# Substitutions in a nanobody against 5-carboxymethyl-2-hydroxymuconate Delta-isomerase

The target is 5-carboxymethyl-2-hydroxymuconate Delta-isomerase from Pseudomonadota: MPHLTLEFSDNILEKENLSVLFQQCHELLAQTLPTQISGCKSRALEYKNFYIGDGGTMNAFVHADLKVLPGRPEDLLINAGENIMEILKSHFTESRSKLQLQITLEISALEKTYFKFAG

Starting nanobody, numbered sequentially along its chain: DVQLVESGGGLVQPGGSLRLSCAASGDITKFLVVGWYRQAPGKQRELVATINRRGTTNYADSVKGRFTISRDNAKNTVYLQMNSLRPEDTAVYYCNALLIPPLIPARNYWGQGTLVTVSS

The two are predicted to dock like this:
């Protein structure tokens, strides 16, 4: 049941293709973390009010937070993280060239107390 | 468009070895992840091993220590060395490659499969 949250400063350029980015991430996760595509959920938050480092106007960030079911081996999570990072770097190519962009990703486990309904 | 062709399957005794090859018709270095899956009759297809563009490998628990994935970029070929084979390794083995083009949906490429039978 992967949950992906993407957060970014509103000076990011590649905002109109986020559904493509999420589709790419879901395909990877389905192959890397044996999970169903139907269980993957992604969303984005755009921040209009932000301050990064020294406050330079060219400073930008993209932060991804991936939550997965507990009990996944660490080497599997590292592999998923490397691949997701490559997807993010490829997607934000123009922002990387025109801004001082920092891309970060963290992977954590969902809480043990977790409820799902599908109907 | 890319085609993947597996070879190297066959009949082998328990404890034996086989080397599977997956030849790509195009540049294999363009794929984010290439790998091997298998499907036994009546079962769902399952991951066996992957190798990403950086060379990082991942293995299913059931094959760790017995199977090794590798790739030869000059030959556009991915290999699966299978050692200490067991009857439960019997399956059709499929090569897979995942393409992540910039700003375009991901595309999966699959081979036709090669049968591996482990039997005494």
């Amino acid at each position: 049941m992967p949950h992906l949250t993407l957060e970014f400063s509103d000076n990011i350029l590649e905002k109109e293709n986020l559904s493509v980015l999420f589709q790419q991430c879901h395909e990877l996760l389905a192959q890397t973390l044996p999970t169903q595509i139907s269980g993957c959920k992604s969303r984005a938050l755009e921040y209009k009010n932000f301050y990064i480092g020294d406050g330079g106007t060219m400073n930008a960030f993209v932060h991804a937070d991936l939550k997965v079911l507990p009990g996944r081996p660490e080497d599997l999570l590292i592999n998923a993280g490397e691949n997701i990072m490559e997807i993010l770097k490829s997607h934000f190519t123009e922002s990387r060239s025109k801004l001082q962009l920092q891309i970060t990703l963290e992977i954590s486990a969902l809480e043990k107390t977790y409820f799902k309904f599908a109907g | 468009d890319v085609q993947l062709v597996e070879s190297g399957g066959g009949l082998v005794q328990p404890g034996g070895s086989l080397r599977l090859s997956c030849a790509a018709s195009g540049d294999i270095t363009k794929f984010l992840v290439v790998g091997w899956y298998r499907q036994a009759p009546g079962k769902q297809r399952e991951l066996v091993a992957t190798i990403n563009r950086r060379g990082t490998t991942n293995y299913a628990d059931s094959v760790k220590g017995r199977f090794t994935i590798s790739r030869d970029n000059a030959k556009n070929t991915v290999y699966l060395q299978m050692n200490s084979l067991r009857p439960e390794d019997t399956a059709v083995y499929y090569c897979n490659a995942l393409l992540i083009p910039p700003l375009i949906p991901a595309r999966n490429y699959w081979g036709q499969g090669t049968l591996v039978t482990v039997s005494s």

All structures and binding outcomes here are computed predictions, and none comes from a measurement.

Trial 1. When serine in place of Ile100 and leucine in place of Ile104 are modeled, the complex is strongly destabilized. Originally, binder Ile100 rests against target Gln24 and Ile87, while the backbone of Ile104 hydrogen-bonds to that glutamine. The variant cannot be placed reliably. Losing nonpolar surface at position 100 is the likelier cause, though neither substitution is tested alone.

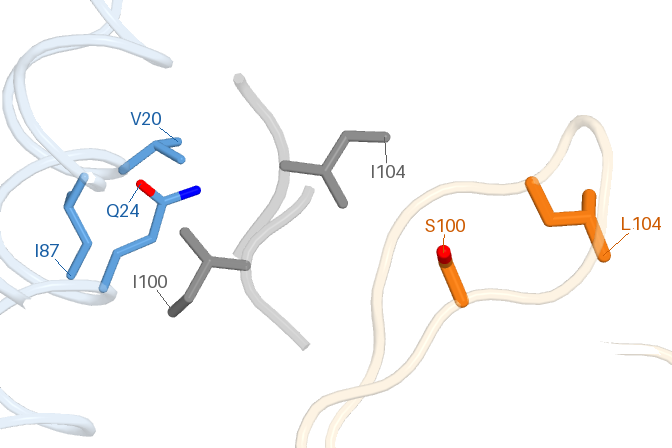
Serine in place of Ile100 and leucine in place of Ile104, overlaid on the earlier pose, with old side chains gray, new ones orange, and target Val20, Gln24 and Ile87 blue. The close-ups each come from a single predicted structure, whose polar contacts are dashed; the text counts only contacts that most of the models share.

Trial 2. Introduced into the starting design, valine in place of Ile100 improves predicted affinity and gives the new running best. Valine keeps both contacts, with target Gln24 and Ile87. Binder Leu98 gains packing against target Glu27, while binder Leu32 and Asn108 lose contacts. A smaller nonpolar side chain may let the CDR3 loop settle better.

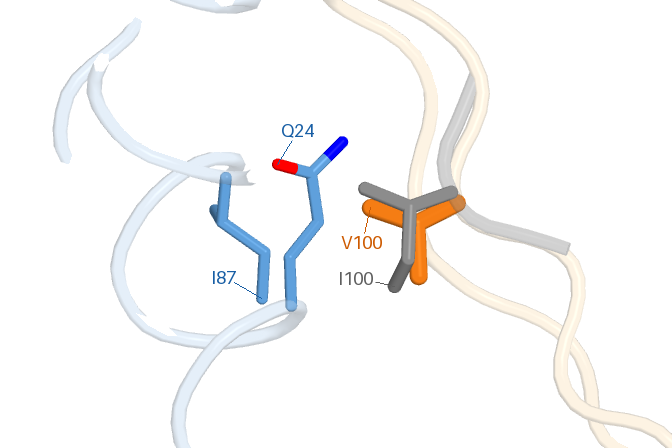
Valine in place of Ile100, with target Gln24 and Ile87.

Trial 3. With valine in place of Pro105, the complex shows impaired predicted binding. Valine retains proline's contact with target Val20 and adds Gln23, so the contacts do not explain the decline. Proline may help hold CDR3 in shape, and it stays.

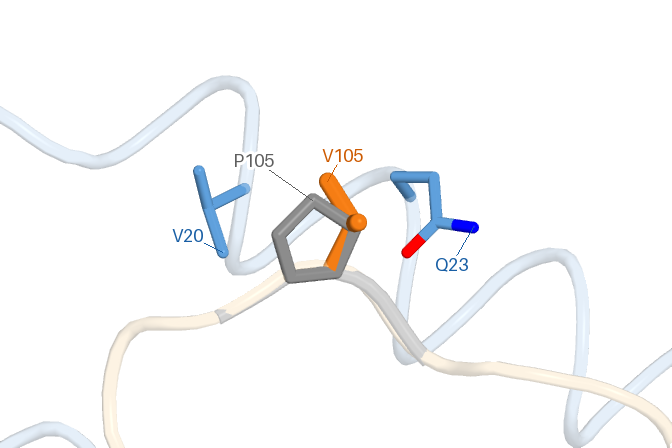
Valine in place of Pro105, with target Val20 and Gln23.

Trial 4. When tyrosine in place of Leu32 and arginine in place of Leu98 are modeled, the complex is greatly destabilized. In the running best, Leu32 of CDR1 touches target Ile87, and Leu98 of CDR3 touches target Glu27 and Leu28. No dependable binding arrangement emerges for the variant. Either larger, more polar replacement could fit these helical surfaces poorly.

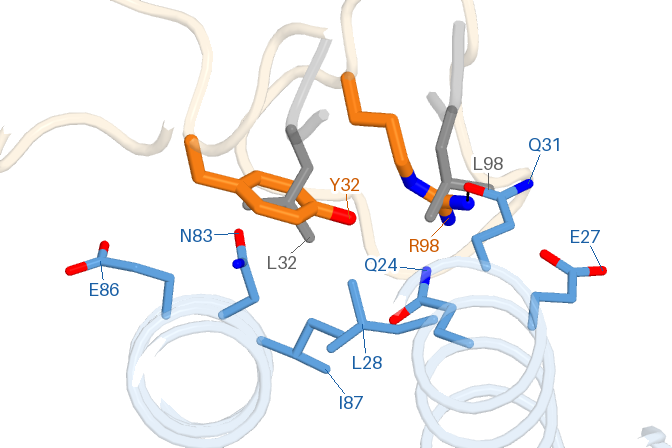
Tyrosine in place of Leu32 and arginine in place of Leu98, with target Glu27, Leu28 and Ile87.

Trial 5. Introduced together, leucine in place of Asn58 and lysine in place of Ile104 improve predicted affinity, and both are carried forward. In CDR2, Asn58 only grazes target Asp75, Leu76 and Asn79, whereas leucine packs against all three. Binder Lys104 preserves the backbone bond to target Gln24, and binder Arg54 gains a salt bridge to target Glu82. The added nonpolar packing plausibly helps, but its contribution is not isolated.

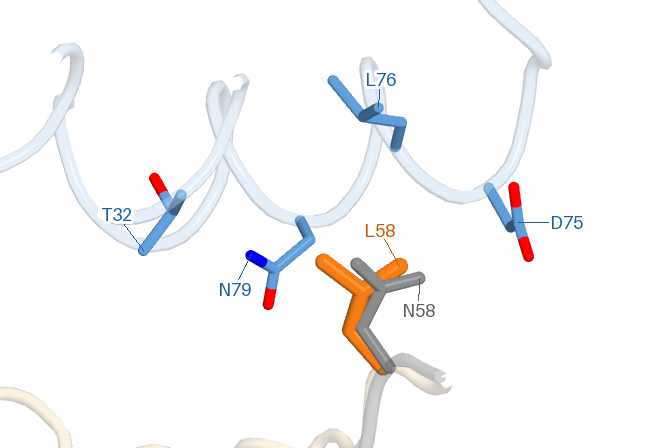
Leucine in place of Asn58, with target Asp75, Leu76 and Asn79.

Trial 6. With glycine in place of Leu103, predicted binding is impaired. This CDR3 leucine lies against target Asn17 and His91, and glycine has no side chain to take over. Binder Leu98 also loses contact with target Glu27. Lost packing and a looser loop may both contribute.

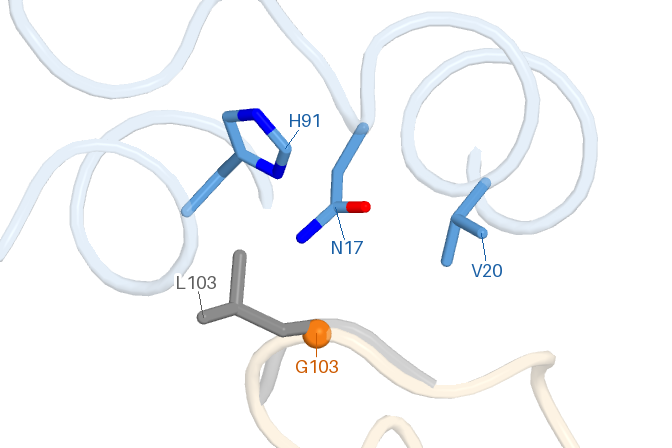
Glycine in place of Leu103, with target Asn17, Val20 and His91.

Trial 7. When isoleucine in place of Asn96 and arginine in place of Pro102 are modeled, the complex is stabilized, and both CDR3 substitutions join the running best. Isoleucine gives up a hydrogen bond to target Gln31. Where proline scarcely reaches target Ser90, arginine hydrogen-bonds to that residue's backbone and to target Thr93, against which it also packs. The reach of this long hydrogen-bond donor may outweigh the lost bond, although isoleucine could also contribute.

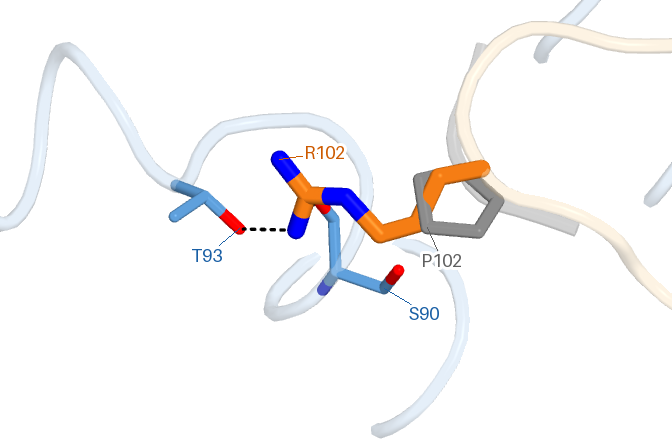
Arginine in place of Pro102, with target Ser90 and Thr93.

Trial 8. Introduced into CDR2, tyrosine in place of Asn52 compromises predicted affinity. Asparagine hydrogen-bonds to target Glu82 and Asn83, whereas tyrosine bonds to target Thr32 and leans on Asn79. Despite gains elsewhere, binder framework residues Tyr37 and Leu47 lose contacts with target Gln31 and Thr32, respectively. The compact amide appears to suit this site better.

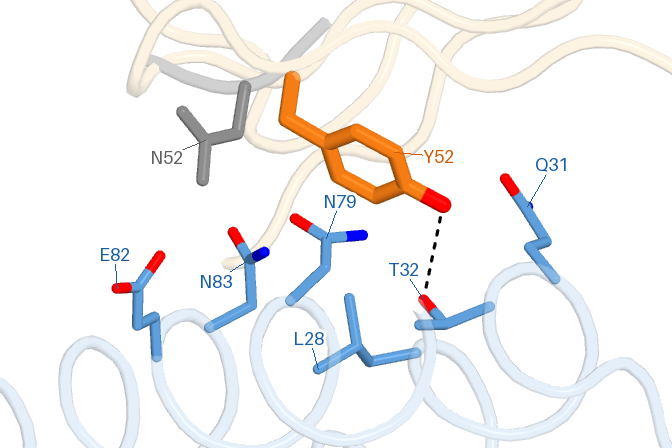
Tyrosine in place of Asn52, with target Thr32, Asn79, Glu82 and Asn83.

Trial 9. With aspartate in place of Val100, predicted binding is severely impaired. Valine packs against target Gln24, while the aspartate variant finds no convincing position on the target. Shielding a carboxylate from water is probably costly here, consistent with the serine-containing variant of trial 1.

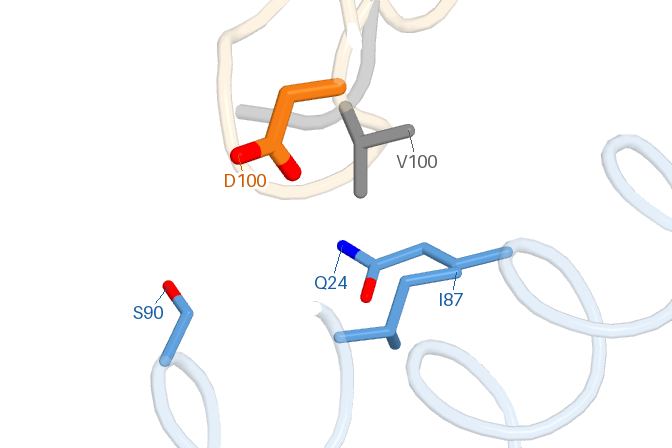
Aspartate in place of Val100, overlaid on the earlier pose, with target Gln24, Ile87 and Ser90.

Trial 10. When tyrosine in place of Leu98 and histidine in place of Pro105 are modeled, the complex is strongly destabilized and its geometry becomes uncertain. Binder Leu98 sits against target Glu27 and Leu28, while binder Pro105 now only brushes target Val20 and Gln23. Crowding by tyrosine, loss of proline's rigidity, or both could be responsible.

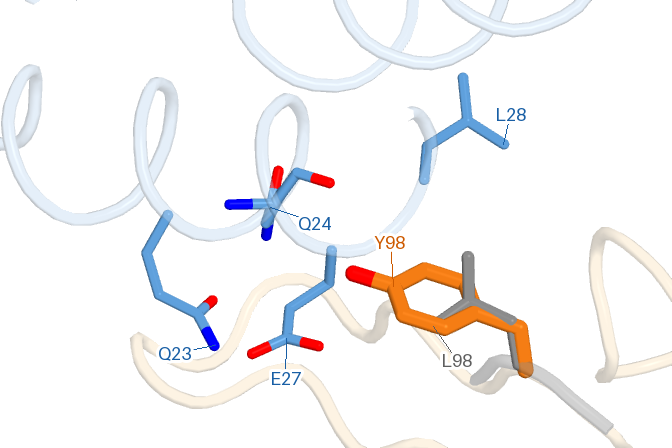
Tyrosine in place of Leu98, overlaid on the earlier pose, with target Glu27 and Leu28.

Trial 11. Introduced into CDR3, isoleucine in place of Pro101 roughly conserves predicted affinity, and the running best keeps proline. Both residues hydrogen-bond to target Gln24 through their backbone, which probably explains the tolerance. A new bond from binder Arg102 to the backbone of target His91 brings no evident benefit.

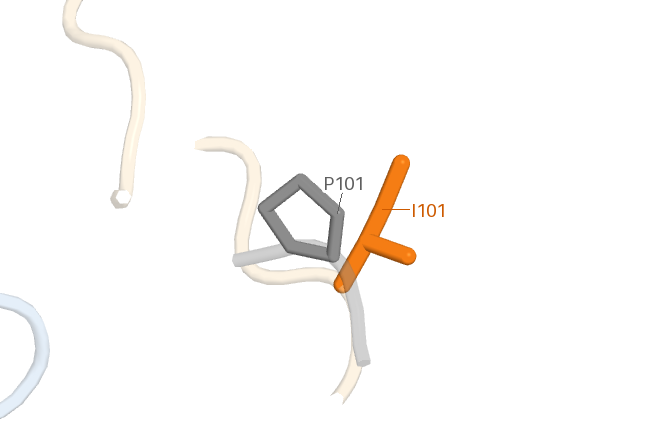
Isoleucine in place of Pro101, with no target residue near enough to draw.

Trial 12. With tyrosine in place of Leu32 and glutamate in place of Leu98, predicted binding is severely impaired. Binder Leu32 contacts target Glu86 and Ile87, and binder Leu98 contacts target Glu27 and Leu28, but their replacements cannot be located reliably. Glutamate may be repelled by target Glu27. However, trial 4 shares the tyrosine, which could account for both results.

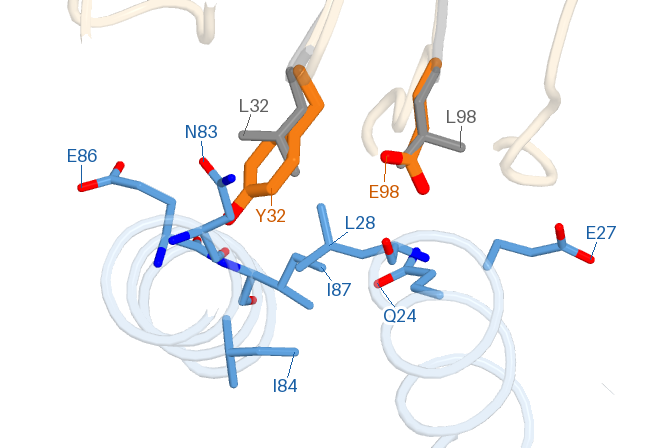
Tyrosine in place of Leu32 and glutamate in place of Leu98, overlaid on the earlier pose, with target Glu27, Leu28, Glu86 and Ile87.

Trial 13. When threonine in place of Asn52 and leucine in place of Lys104 are modeled, the complex is destabilized. Leucine maintains the backbone bond to target Gln24, but threonine loses the hydrogen bonds to target Glu82 and Asn83. Their loss in trial 8 as well makes position 52 the likelier cause, without excluding the leucine.

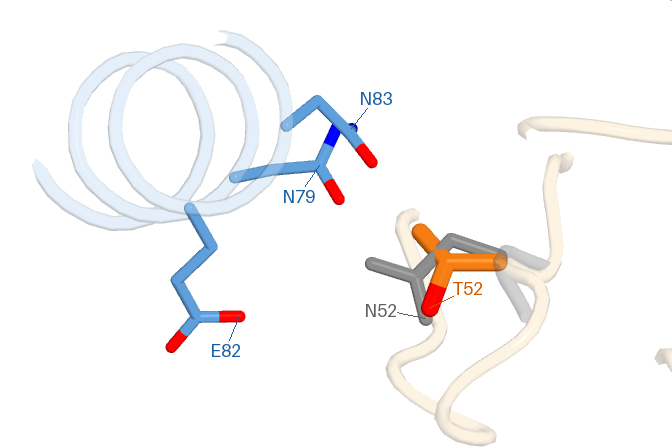
Threonine in place of Asn52, with target Asn79, Glu82 and Asn83.

Trial 14. Introduced alone, proline in place of Leu98 greatly compromises predicted affinity, leaving no trustworthy model of the complex. Proline probably cannot reproduce leucine's packing against target Glu27 and Leu28, and it may also distort the backbone near the base of CDR3.

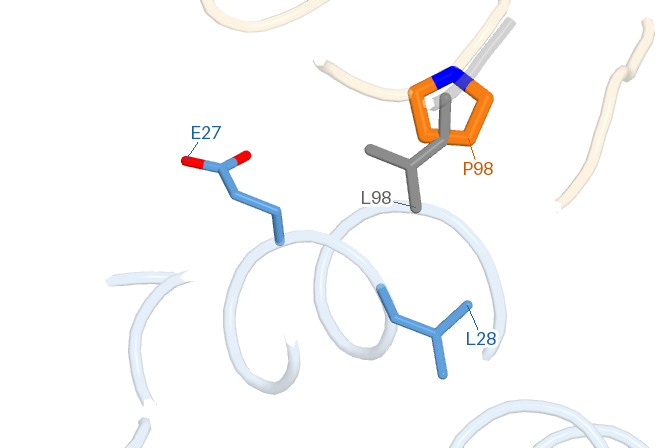
Proline in place of Leu98, overlaid on the earlier pose, with target Glu27 and Leu28.

Trial 15. With histidine in place of Leu98 and leucine in place of Arg102, predicted binding is strongly impaired. Histidine only skims target Gln24 and Glu27, losing the packing against Glu27 and Leu28. The nonpolar side chain of binder Leu102 cannot make arginine's hydrogen bonds to target Ser90 and Thr93. Both sites lose contact at once, so their effects cannot be separated.

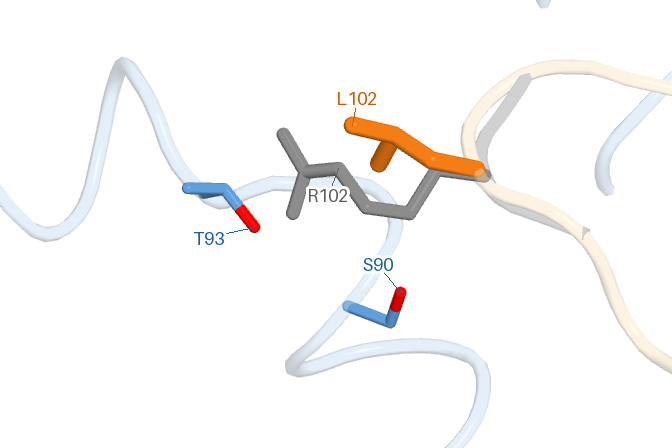
Leucine in place of Arg102, with target Ser90 and Thr93.

Trial 16. When tryptophan in place of Leu58 and glutamate in place of Asn108 are modeled, the complex is essentially unaffected, and neither is kept. Tryptophan covers target Asp75, Leu76 and Asn79, as leucine does. In CDR3, glutamate retains the contacts with target Gln31 but trades a hydrogen bond to target Glu27 for a close pair of negative charges. The substitutions may each be neutral or may offset one another.

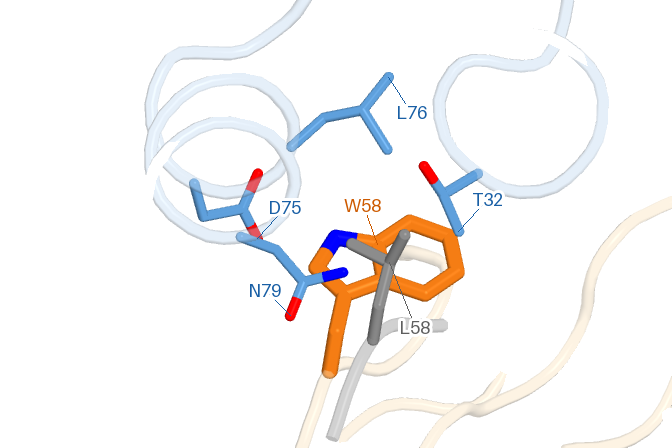
Tryptophan in place of Leu58, with target Asp75, Leu76 and Asn79.

The best design overall comes from trial 7, carries Leu58, Ile96, Val100, Arg102 and Lys104, and is predicted to bind far better than the starting nanobody: DVQLVESGGGLVQPGGSLRLSCAASGDITKFLVVGWYRQAPGKQRELVATINRRGTTLYADSVKGRFTISRDNAKNTVYLQMNSLRPEDTAVYYCIALLVPRLKPARNYWGQGTLVTVSS

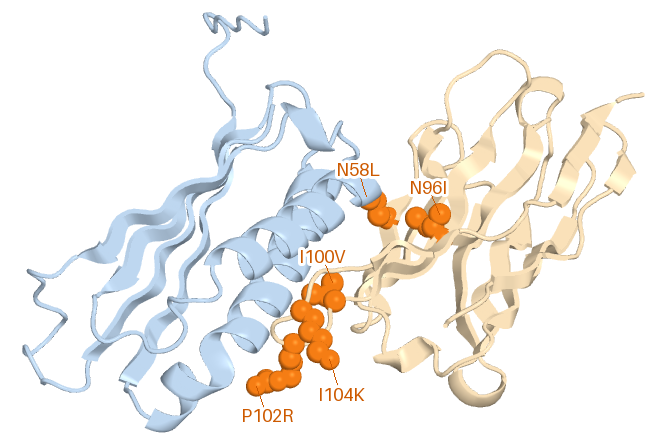
The final complex, with the target pale blue, the binder pale orange and the substituted side chains as orange spheres.

Against this target, the predictions favor moderately sized aliphatic side chains in CDR3: Leu98 against target Glu27 and Leu28, Val100 against target Gln24, and Leu103 against target Asn17 and His91. The best designs also place a hydrophobic residue at binder position 58, beside target Leu76, and retain binder Leu32 against target Ile87.

The favored polar contacts run from binder Asn52 to target Glu82 and Asn83, and from binder Arg102 to target Ser90 and Thr93. The evidence for positions 32, 58 and 102 comes only from paired substitutions. Binder positions 101 and 104 hold target Gln24 through their backbone, and 101 accepts either proline or isoleucine.

In the binder, the predictions argue against aspartate and probably serine at 100, glycine at 103, valine at 105, and loss of the amide at 52. They also disfavor proline at 98, and every paired variant with a charged or aromatic residue there fares far worse.